Scientist: This site on YlxP, an uncharacterized Bacillus subtilis protein, is mostly strand, mixing exposed backbone and isoleucines with charges of both signs. How does a nanobody satisfy them all?

The target is: MIGFAECECIIYDAGSLKEKRAVLKRILTRVQNKFNVSISEIGYQDTWQRTSFGIAAVSSSRVQTEKELQRVLAFIDSFPEIERTITRTEWF

The starting nanobody is: QVQLVESGGGLVQPGGSLRLSCAASGRTLDDRPMNWVRQPPGKGLEWVSGISKNGNPTVYADSVEGRFTIIRDNDKKMVYLQMTSLKTEDTAVYYCAKDPIIDYDDNKLSGSEGQGTQVTVSS

In silico complex, binder last:
Amino acid sequence: MIGFAECECIIYDAGSLKEKRAVLKRILTRVQNKFNVSISEIGYQDTWQRTSFGIAAVSSSRVQTEKELQRVLAFIDSFPEIERTITRTEWF
Amino acid sequence: QVQLVESGGGLVQPGGSLRLSCAASGRTLDDRPMNWVRQPPGKGLEWVSGISKNGNPTVYADSVEGRFTIIRDNDKKMVYLQMTSLKTEDTAVYYCAKDPIIDYDDNKLSGSEGQGTQVTVSS
């Protein structure tokens, strides 16, 4: 079972693309280190105030994959530099 | 547990204006970004707009940017959607949501507990 989440976020205090990229690199690295998921910026790469994360999780159970994606979203919510707006999920 | 109640929908002519309200109870509104999501008749859910916990920044779907304005009043625990230059394509049920998730497999929205408010744009 593969679960995918596209997670759009507002970036709260970035004044440049350089500041945005530093924030995103830290978040991506922390997520990759803490969870068994694939995560990447998949949208708004040229905008300071927005980003979109693509997050993929794999396990033998839809329930466990869904829980893992939810844990990642909750972890992303712990970063004061970004705020989630819309998340879209899809299952394969 | 957040209770969200949407209101302010109605029947309006193309080119008209309407202001939607979302009243929140509980403590989570002023801690989180808020969003509007809509469901046009016979179509899937689509995100409309989002607003940061502090009221800035705001973000919009391409289809509504320049016409809609999202506003929040944290003291009153209210979120608003000011809609202008309405088009027939804006006809939908509008939901206010905290941390919305749209599941494409079943077209379900989480993060909203209200019934939504109907906006109908028709000549």
């Amino acid at each position: 079972m593969i679960g995918f989440a596209e997670c759009e976020c507002i970036i709260y205090d970035a004044g440049s693309l350089k500041e945005k990229r530093a924030v995103l690199k830290r978040i991506l690295t922390r997520v990759q280190n803490k969870f068994n998921v694939s995560i990447s910026e998949i949208g708004y790469q040229d905008t300071w105030q927005r980003t979109s994360f693509g997050i993929a999780a794999v396990s033998s159970s839809r329930v466990q994959t869904e829980k893992e994606l939810q844990r990642v979203l909750a972890f992303i919510d712990s970063f004061p530099e970004i705020e989630r707006t819309i998340t879209r999920t899809e299952w394969f | 547990q957040v209770q969200l109640v949407e209101s302010g929908g109605g029947l309006v002519q193309p080119g008209g204006s309407l202001r939607l309200s979302c009243a929140a109870s509980g403590r989570t509104l002023d801690d989180r970004p808020m969003n509007w999501v809509r469901q046009p008749p016979g179509k899937g859910l689509e995100w409309v707009s989002g607003i940061s916990k502090n009221g800035n920044p705001t973000v919009y779907a391409d289809s509504v940017e320049g016409r809609f304005t999202i506003i929040r009043d944290n003291d009153k625990k209210m979120v608003y959607l000011q809609m202008t230059s309405l088009k027939t394509e804006d006809t939908a049920v509008y939901y206010c949501a905290k941390d919305p998730i749209i599941d494409y497999d079943d077209n379900k929205l989480s993060g909203s507990e209200g019934q939504g408010t109907q906006v109908t744009v028709s000549s």

Colleague: We can compare variants, numbering each chain sequentially, without an antibody scheme. All structures and binding outcomes here are computed predictions, and none comes from an assay.

Scientist: In the first step, binder P33 rests on target E83, and binder I101 on target T87. Is binding lost with P33A and I101T?

Colleague: No, it's predicted to be preserved, and the starting design stays. A33 adds a backbone hydrogen bond to E83, while T101 touches target T87 and T89. These small replacements apparently cover the same ground.

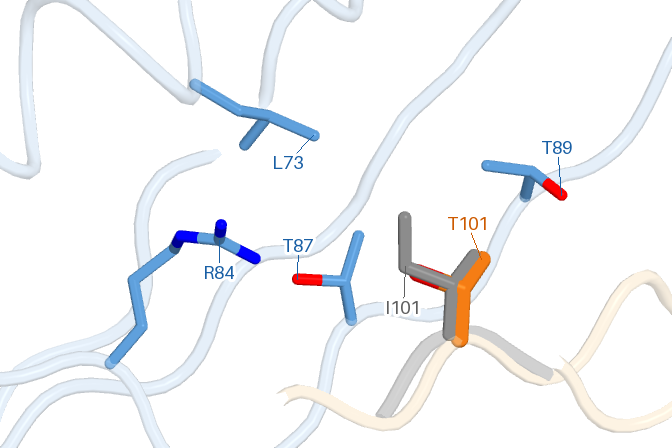
I101T beside target T87 and T89, with the old side chain gray, the new one orange and target residues blue. These views use one predicted model apiece and draw its polar contacts as dashes; the text goes by what most predictions agree on, which may be fewer bonds.

Scientist: Binder D103 forms a salt bridge with target R62 and a hydrogen bond with target W91. Is D103T favourable?

Colleague: No, it's predicted to be very unfavourable. Threonine touches W91 and hydrogen-bonds to target T89, but a neutral side chain cannot replace the salt bridge, which probably explains the loss.

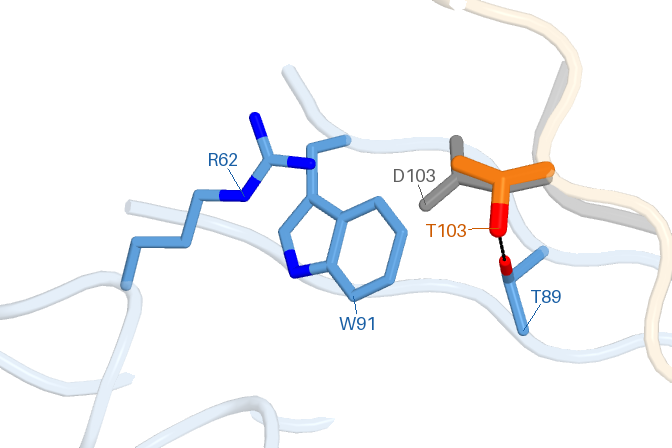
D103T with target R62, T89 and W91.

Scientist: Binder N56 grazes target Y12, and binder P57 lies against target I10. Does binding get worse or better with N56W and P57S?

Colleague: Worse, the prediction says. W56 finds no stable partner, though S57 still meets I10. Binder D103 also loses its salt bridge, and neither substitution can be blamed alone.

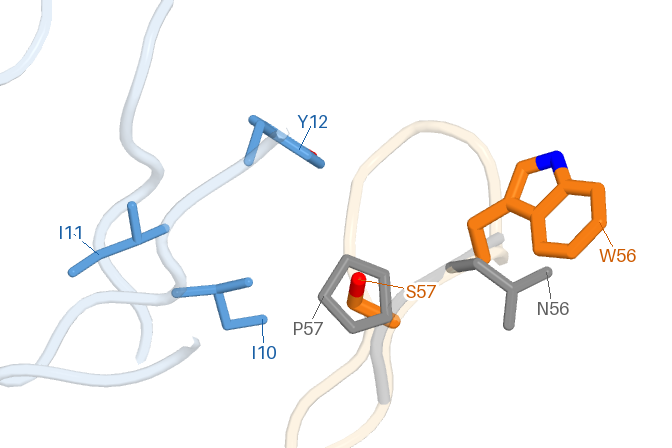
N56W and P57S with target I10, I11 and Y12.

Scientist: Binder K53 leans on target E83 and hydrogen-bonds to it through the backbone. Does K53Q raise, lower or preserve binding?

Colleague: It lowers predicted binding. Q53 keeps only the backbone bond, and binder R32 loses its salt bridge to target D77. Lysine's positive charge may suit this acidic neighbourhood.

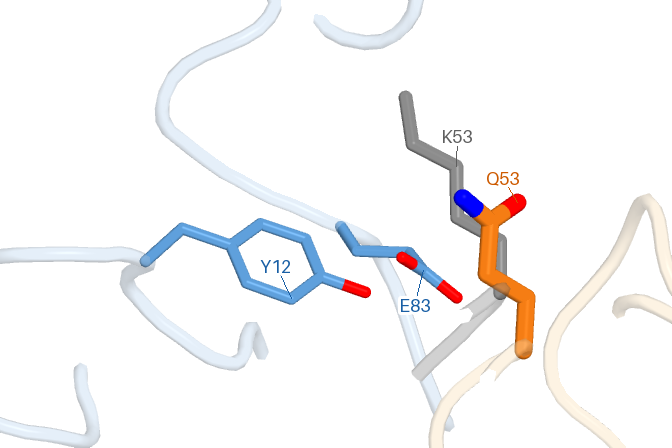
K53Q with target Y12 and E83.

Scientist: Binder I102 touches target I86 and pairs its backbone with target T87 and T89. Binder D105 salt-bridges target R62 and touches W91. What's your best estimate for I102N with D105L?

Colleague: Binding weakens greatly, by this estimate. No reliable bound arrangement emerges, so there are no new contacts to read. Losing hydrophobic packing beside the paired strands is plausible, but the substitutions aren't separated here.

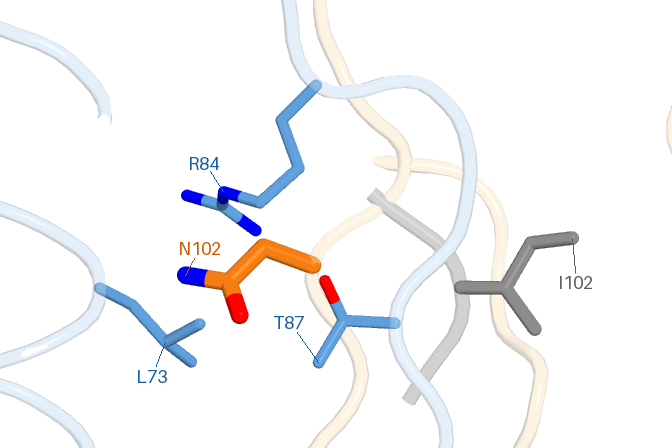
I102N with target L73, R84 and T87, the old binder overlaid on the new pose.

Scientist: I'm thinking about K53H with I101N, where the old residues contact target E83 and T87, respectively. Worth it?

Colleague: Probably not; binding is predicted to fall. H53 adds contact with target Y12 and another hydrogen bond to E83, and N101 bonds to target T89. However, binder D103 loses its bond to target W91, and new polar contacts may not repay the cost of shedding water.

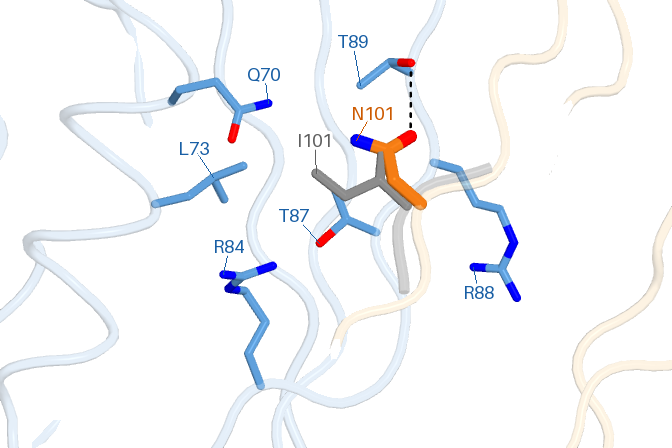
I101N with target residues including T87, R88 and T89.

Scientist: Back to binder I102, against target I86. Is binding lost with I102H alone?

Colleague: Yes, predicted binding declines sharply, and the binder's placement becomes uncertain. A flat, polar ring probably fits poorly where branched isoleucine sits.

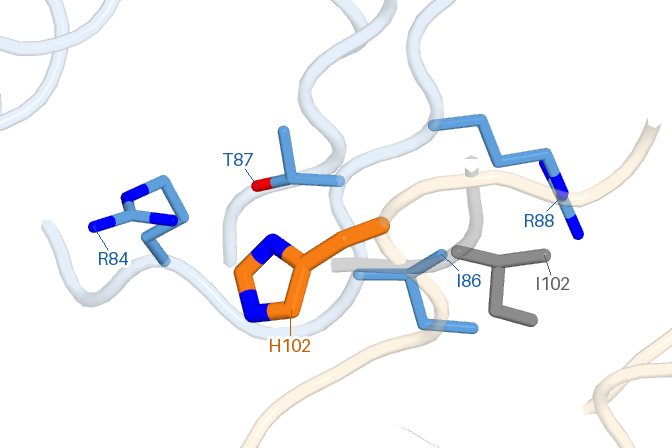
I102H with target R84, I86, T87 and R88.

Scientist: Is I102M with P33R favourable? The old residues lie against target I86 and E83, respectively.

Colleague: No, it's strongly unfavourable in the prediction, again with no dependable pose. Position 102 may need isoleucine's shape as well as its hydrophobicity, although the bulky arginine could also be responsible.

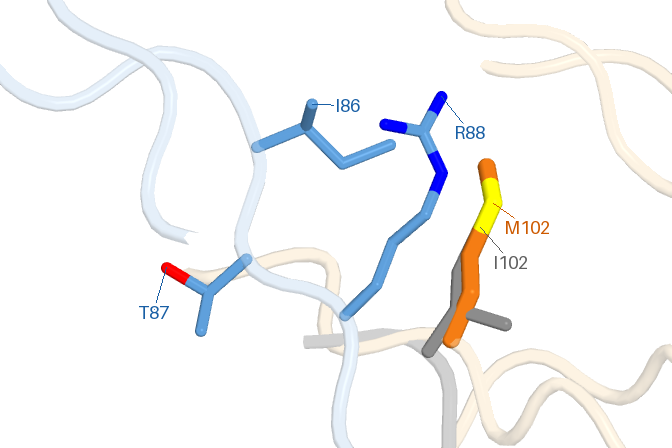
I102M with target I86, T87 and R88.

Scientist: Binder N35 sits against target T85 and hydrogen-bonds to its backbone. Is binding worse or better with N35H?

Colleague: Far worse, as modelled, with no trustworthy placement. The larger histidine probably cannot reproduce the geometry of asparagine's bond to the backbone.

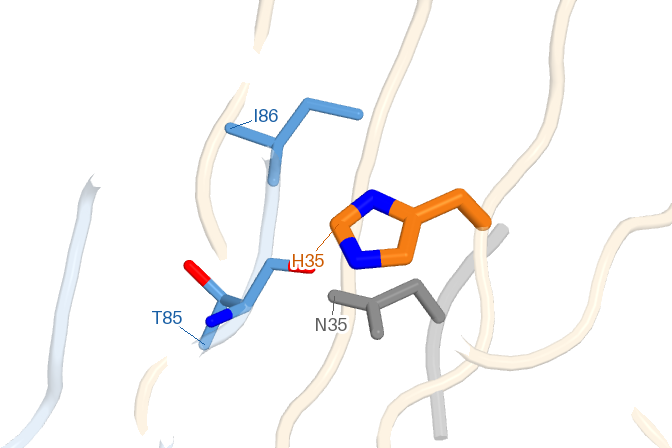
N35H with target T85 and I86.

Scientist: This step returns to binder D103, the partner of target R62 and W91. Does D103S raise, lower or preserve binding?

Colleague: It lowers computed binding. Serine loses those interactions and only brushes target T89. Like threonine, it suggests that a hydroxyl is a poor stand-in for this carboxylate.

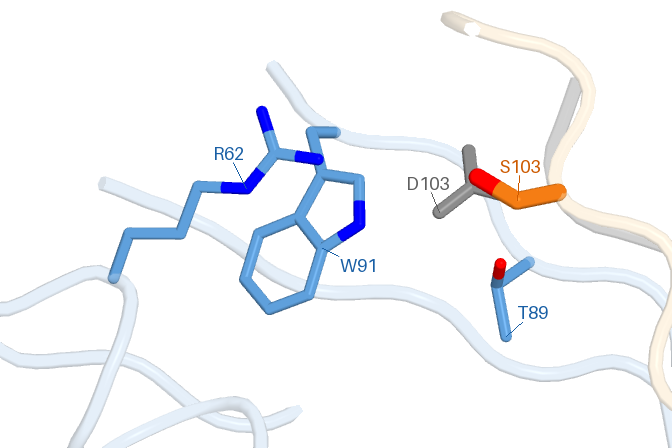
D103S with target R62, T89 and W91.

Scientist: Binder D105 also pairs with target R62 and rests on W91. What's your estimate for D105N?

Colleague: It strengthens binding, by this estimate, and becomes the best design so far. N105 gives up the salt bridge, lies against target E90 and W91, and hydrogen-bonds to the W91 backbone. The amide supplies a donor that aspartate lacks, and may also ease repulsion from E90.

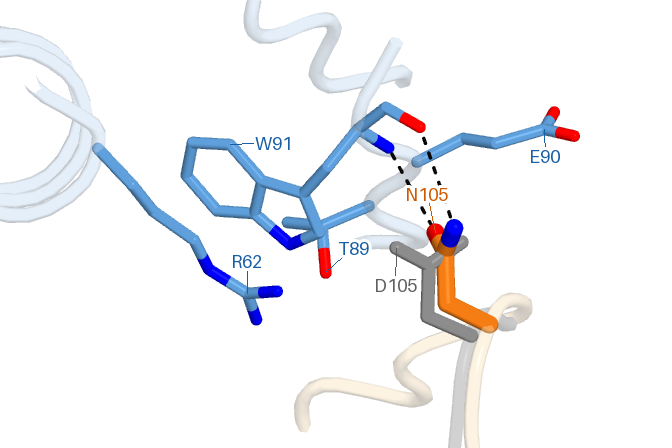
D105N with target R62, E90 and W91.

Scientist: In that design, binder Y104 hydrogen-bonds to target R88, touches R88 and E90, and pairs backbones with target T89. Is Y104K worth it?

Colleague: Not for binding; little change is expected, so tyrosine stays. Lysine keeps the backbone pairing and forms a salt bridge with E90, perhaps offsetting the lost R88 contacts.

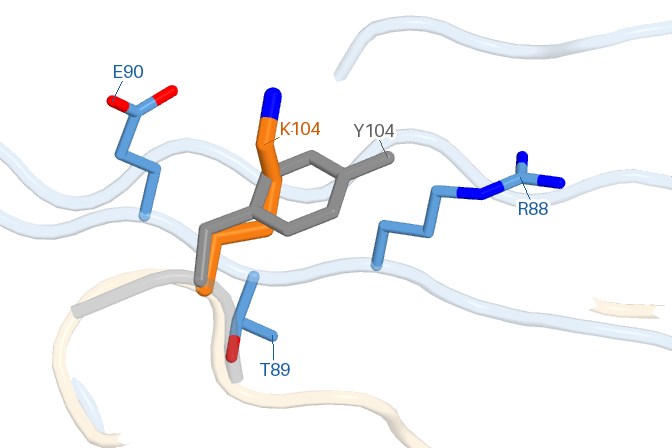
Y104K with target R88, T89 and E90.

Scientist: Binder I51 skims target I10, while binder K53 rests on target E83. Is binding lost with I51W and K53F?

Colleague: Yes, modelled binding drops steeply. W51 hardly reaches E83, F53 keeps only the backbone bond, and the salt bridge from binder R32 to target D77 disappears. The added bulk may disturb this patch, compounding the loss of lysine.

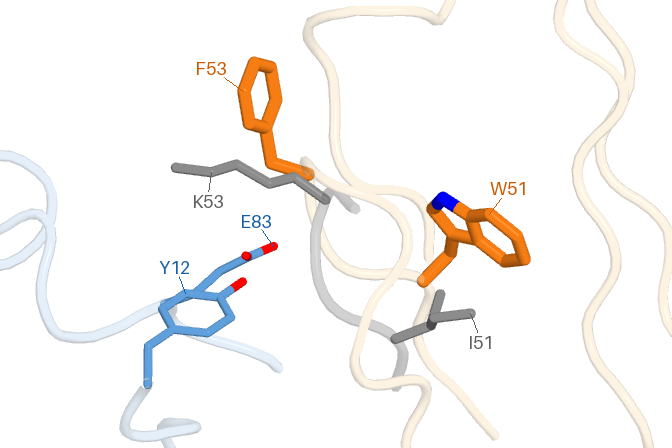
I51W and K53F with target Y12 and E83.

Scientist: Binder P57 meets target I10, and binder Y104 spans target R88 to E90. Are P57I and Y104L favourable together?

Colleague: Yes, the prediction is favourable, and both join N105 in the best design so far. I57 touches target Y12 as well as I10, while L104 lies along R88, T89 and E90 with its backbone pairing intact. Improved packing is the likely reason, though the credit can't be divided.

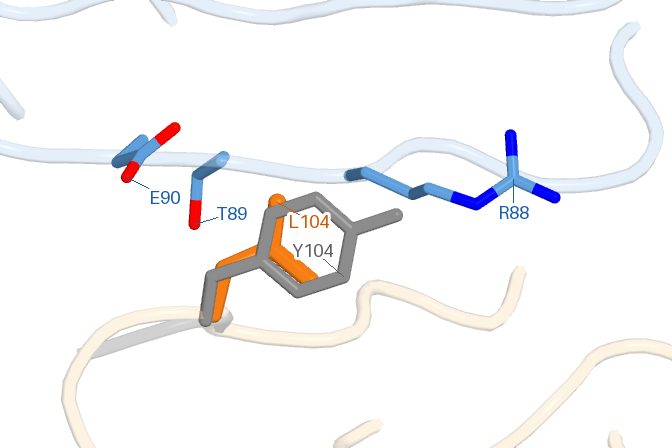
Y104L with target R88, T89 and E90.

Scientist: Binder P33 still touches target E83, and binder I101 touches target T87 and T89. Worse or better with P33H and I101A?

Colleague: Much worse, by prediction. The binder shifts, with H33 meeting target Y12 and A101 scarcely reaching target R84 and T85. Binder N35 loses its backbone partner and R32 its salt bridge. Crowding at 33, lost packing at 101, or both could explain it.

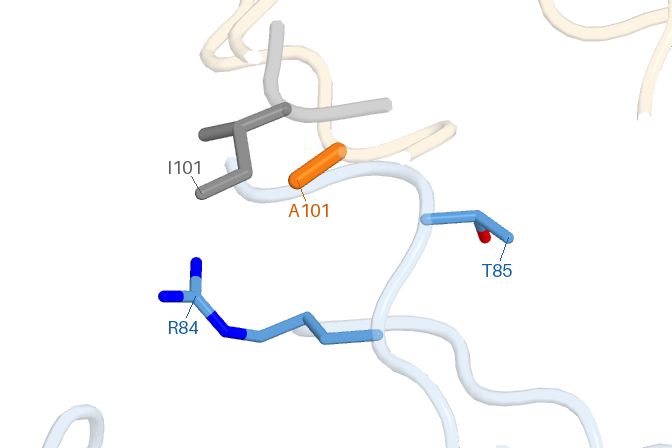
I101A with target R84 and T85, the old binder overlaid on the new pose.

Scientist: Binder L104 lies along target R88 to E90, and binder N105 against target E90 and W91. Do L104R and N105S raise, lower or preserve binding?

Colleague: They're expected to preserve it, and aren't carried forward. R104 gains a salt bridge to target E6 but sits near the positive R88, effects that may cancel. Its backbone pairing survives, and S105 still bonds to the W91 backbone.

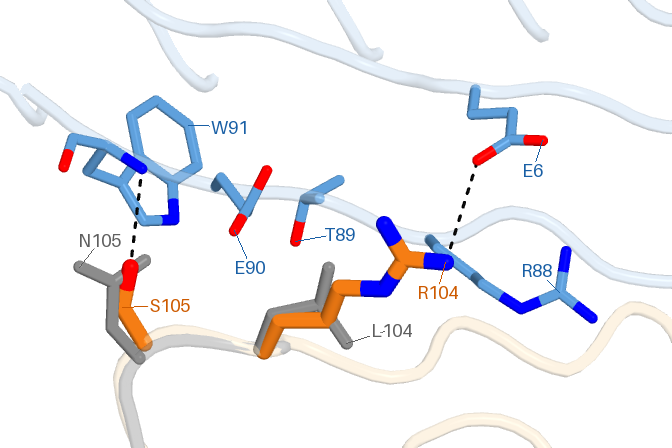
L104R and N105S with target E6, R88, E90 and W91.

Scientist: Binder L29 and T58 make no lasting contact with the target. Your estimate for L29F with T58S?

Colleague: Binding strengthens slightly, by this estimate, so both enter the best design so far. Neither new residue holds a target contact, and the interface doesn't explain the gain.

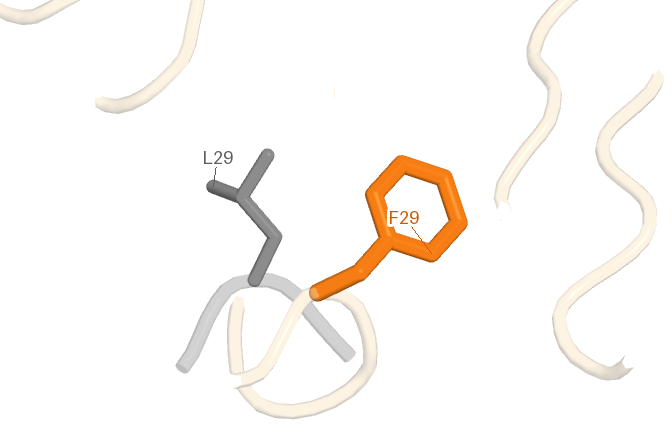
L29F, with no target residue close enough to draw.

Scientist: Binder P33 rests on target E83, while binder D106 has no regular partner. Is P33A with D106E worth it?

Colleague: Not for binding; about the same is expected, and neither is kept. A33 only grazes target E83 to T85, and E106 brushes target R62. Binder D103 loses its links to R62 and W91, and the contacts don't explain why that costs so little here.

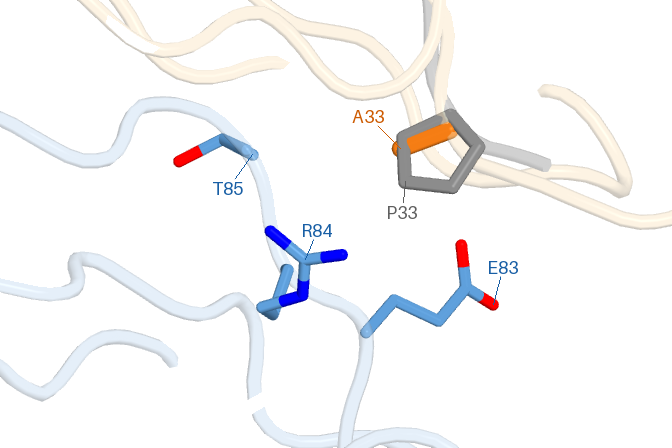
P33A with target E83, R84 and T85.

Scientist: Which design ranks highest overall?

Colleague: The one carrying L29F, P57I, T58S, Y104L and D105N. It is predicted to bind far better than the start, with a confidently modelled interface.

Its sequence is: QVQLVESGGGLVQPGGSLRLSCAASGRTFDDRPMNWVRQPPGKGLEWVSGISKNGNISVYADSVEGRFTIIRDNDKKMVYLQMTSLKTEDTAVYYCAKDPIIDLNDNKLSGSEGQGTQVTVSS

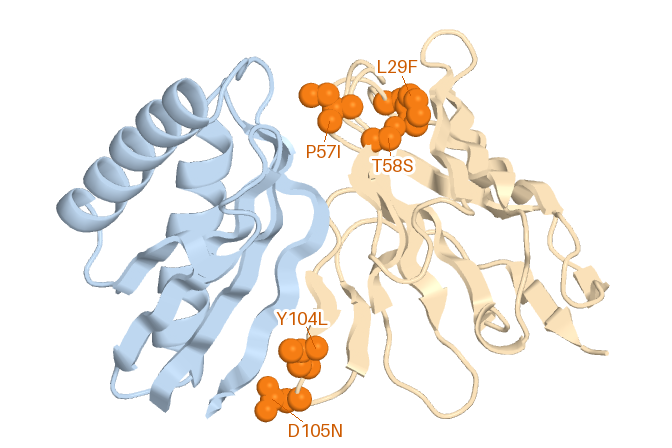
The final complex, with the target pale blue, the binder pale orange and side chains that differ from the start as orange spheres.

Scientist: So what does this target want from a binder?

Colleague: The predictions favour backbone pairing from binder P100, I102 and position 104 to target T87 and T89. Around that, they favour isoleucine at 102 against target I86, asparagine at 35 for the backbone of target T85, aspartate at 103 facing target R62, and lysine at 53 beside target E83. Position 105 appears to suit a neutral hydrogen-bond donor. Position 104 tolerates varied side chains, and leucine there does well together with isoleucine at 57.

They argue against histidine at 35 or 102 and small hydroxyl side chains at 103. Bulky residues at 33 also look risky, though they appear only alongside other substitutions.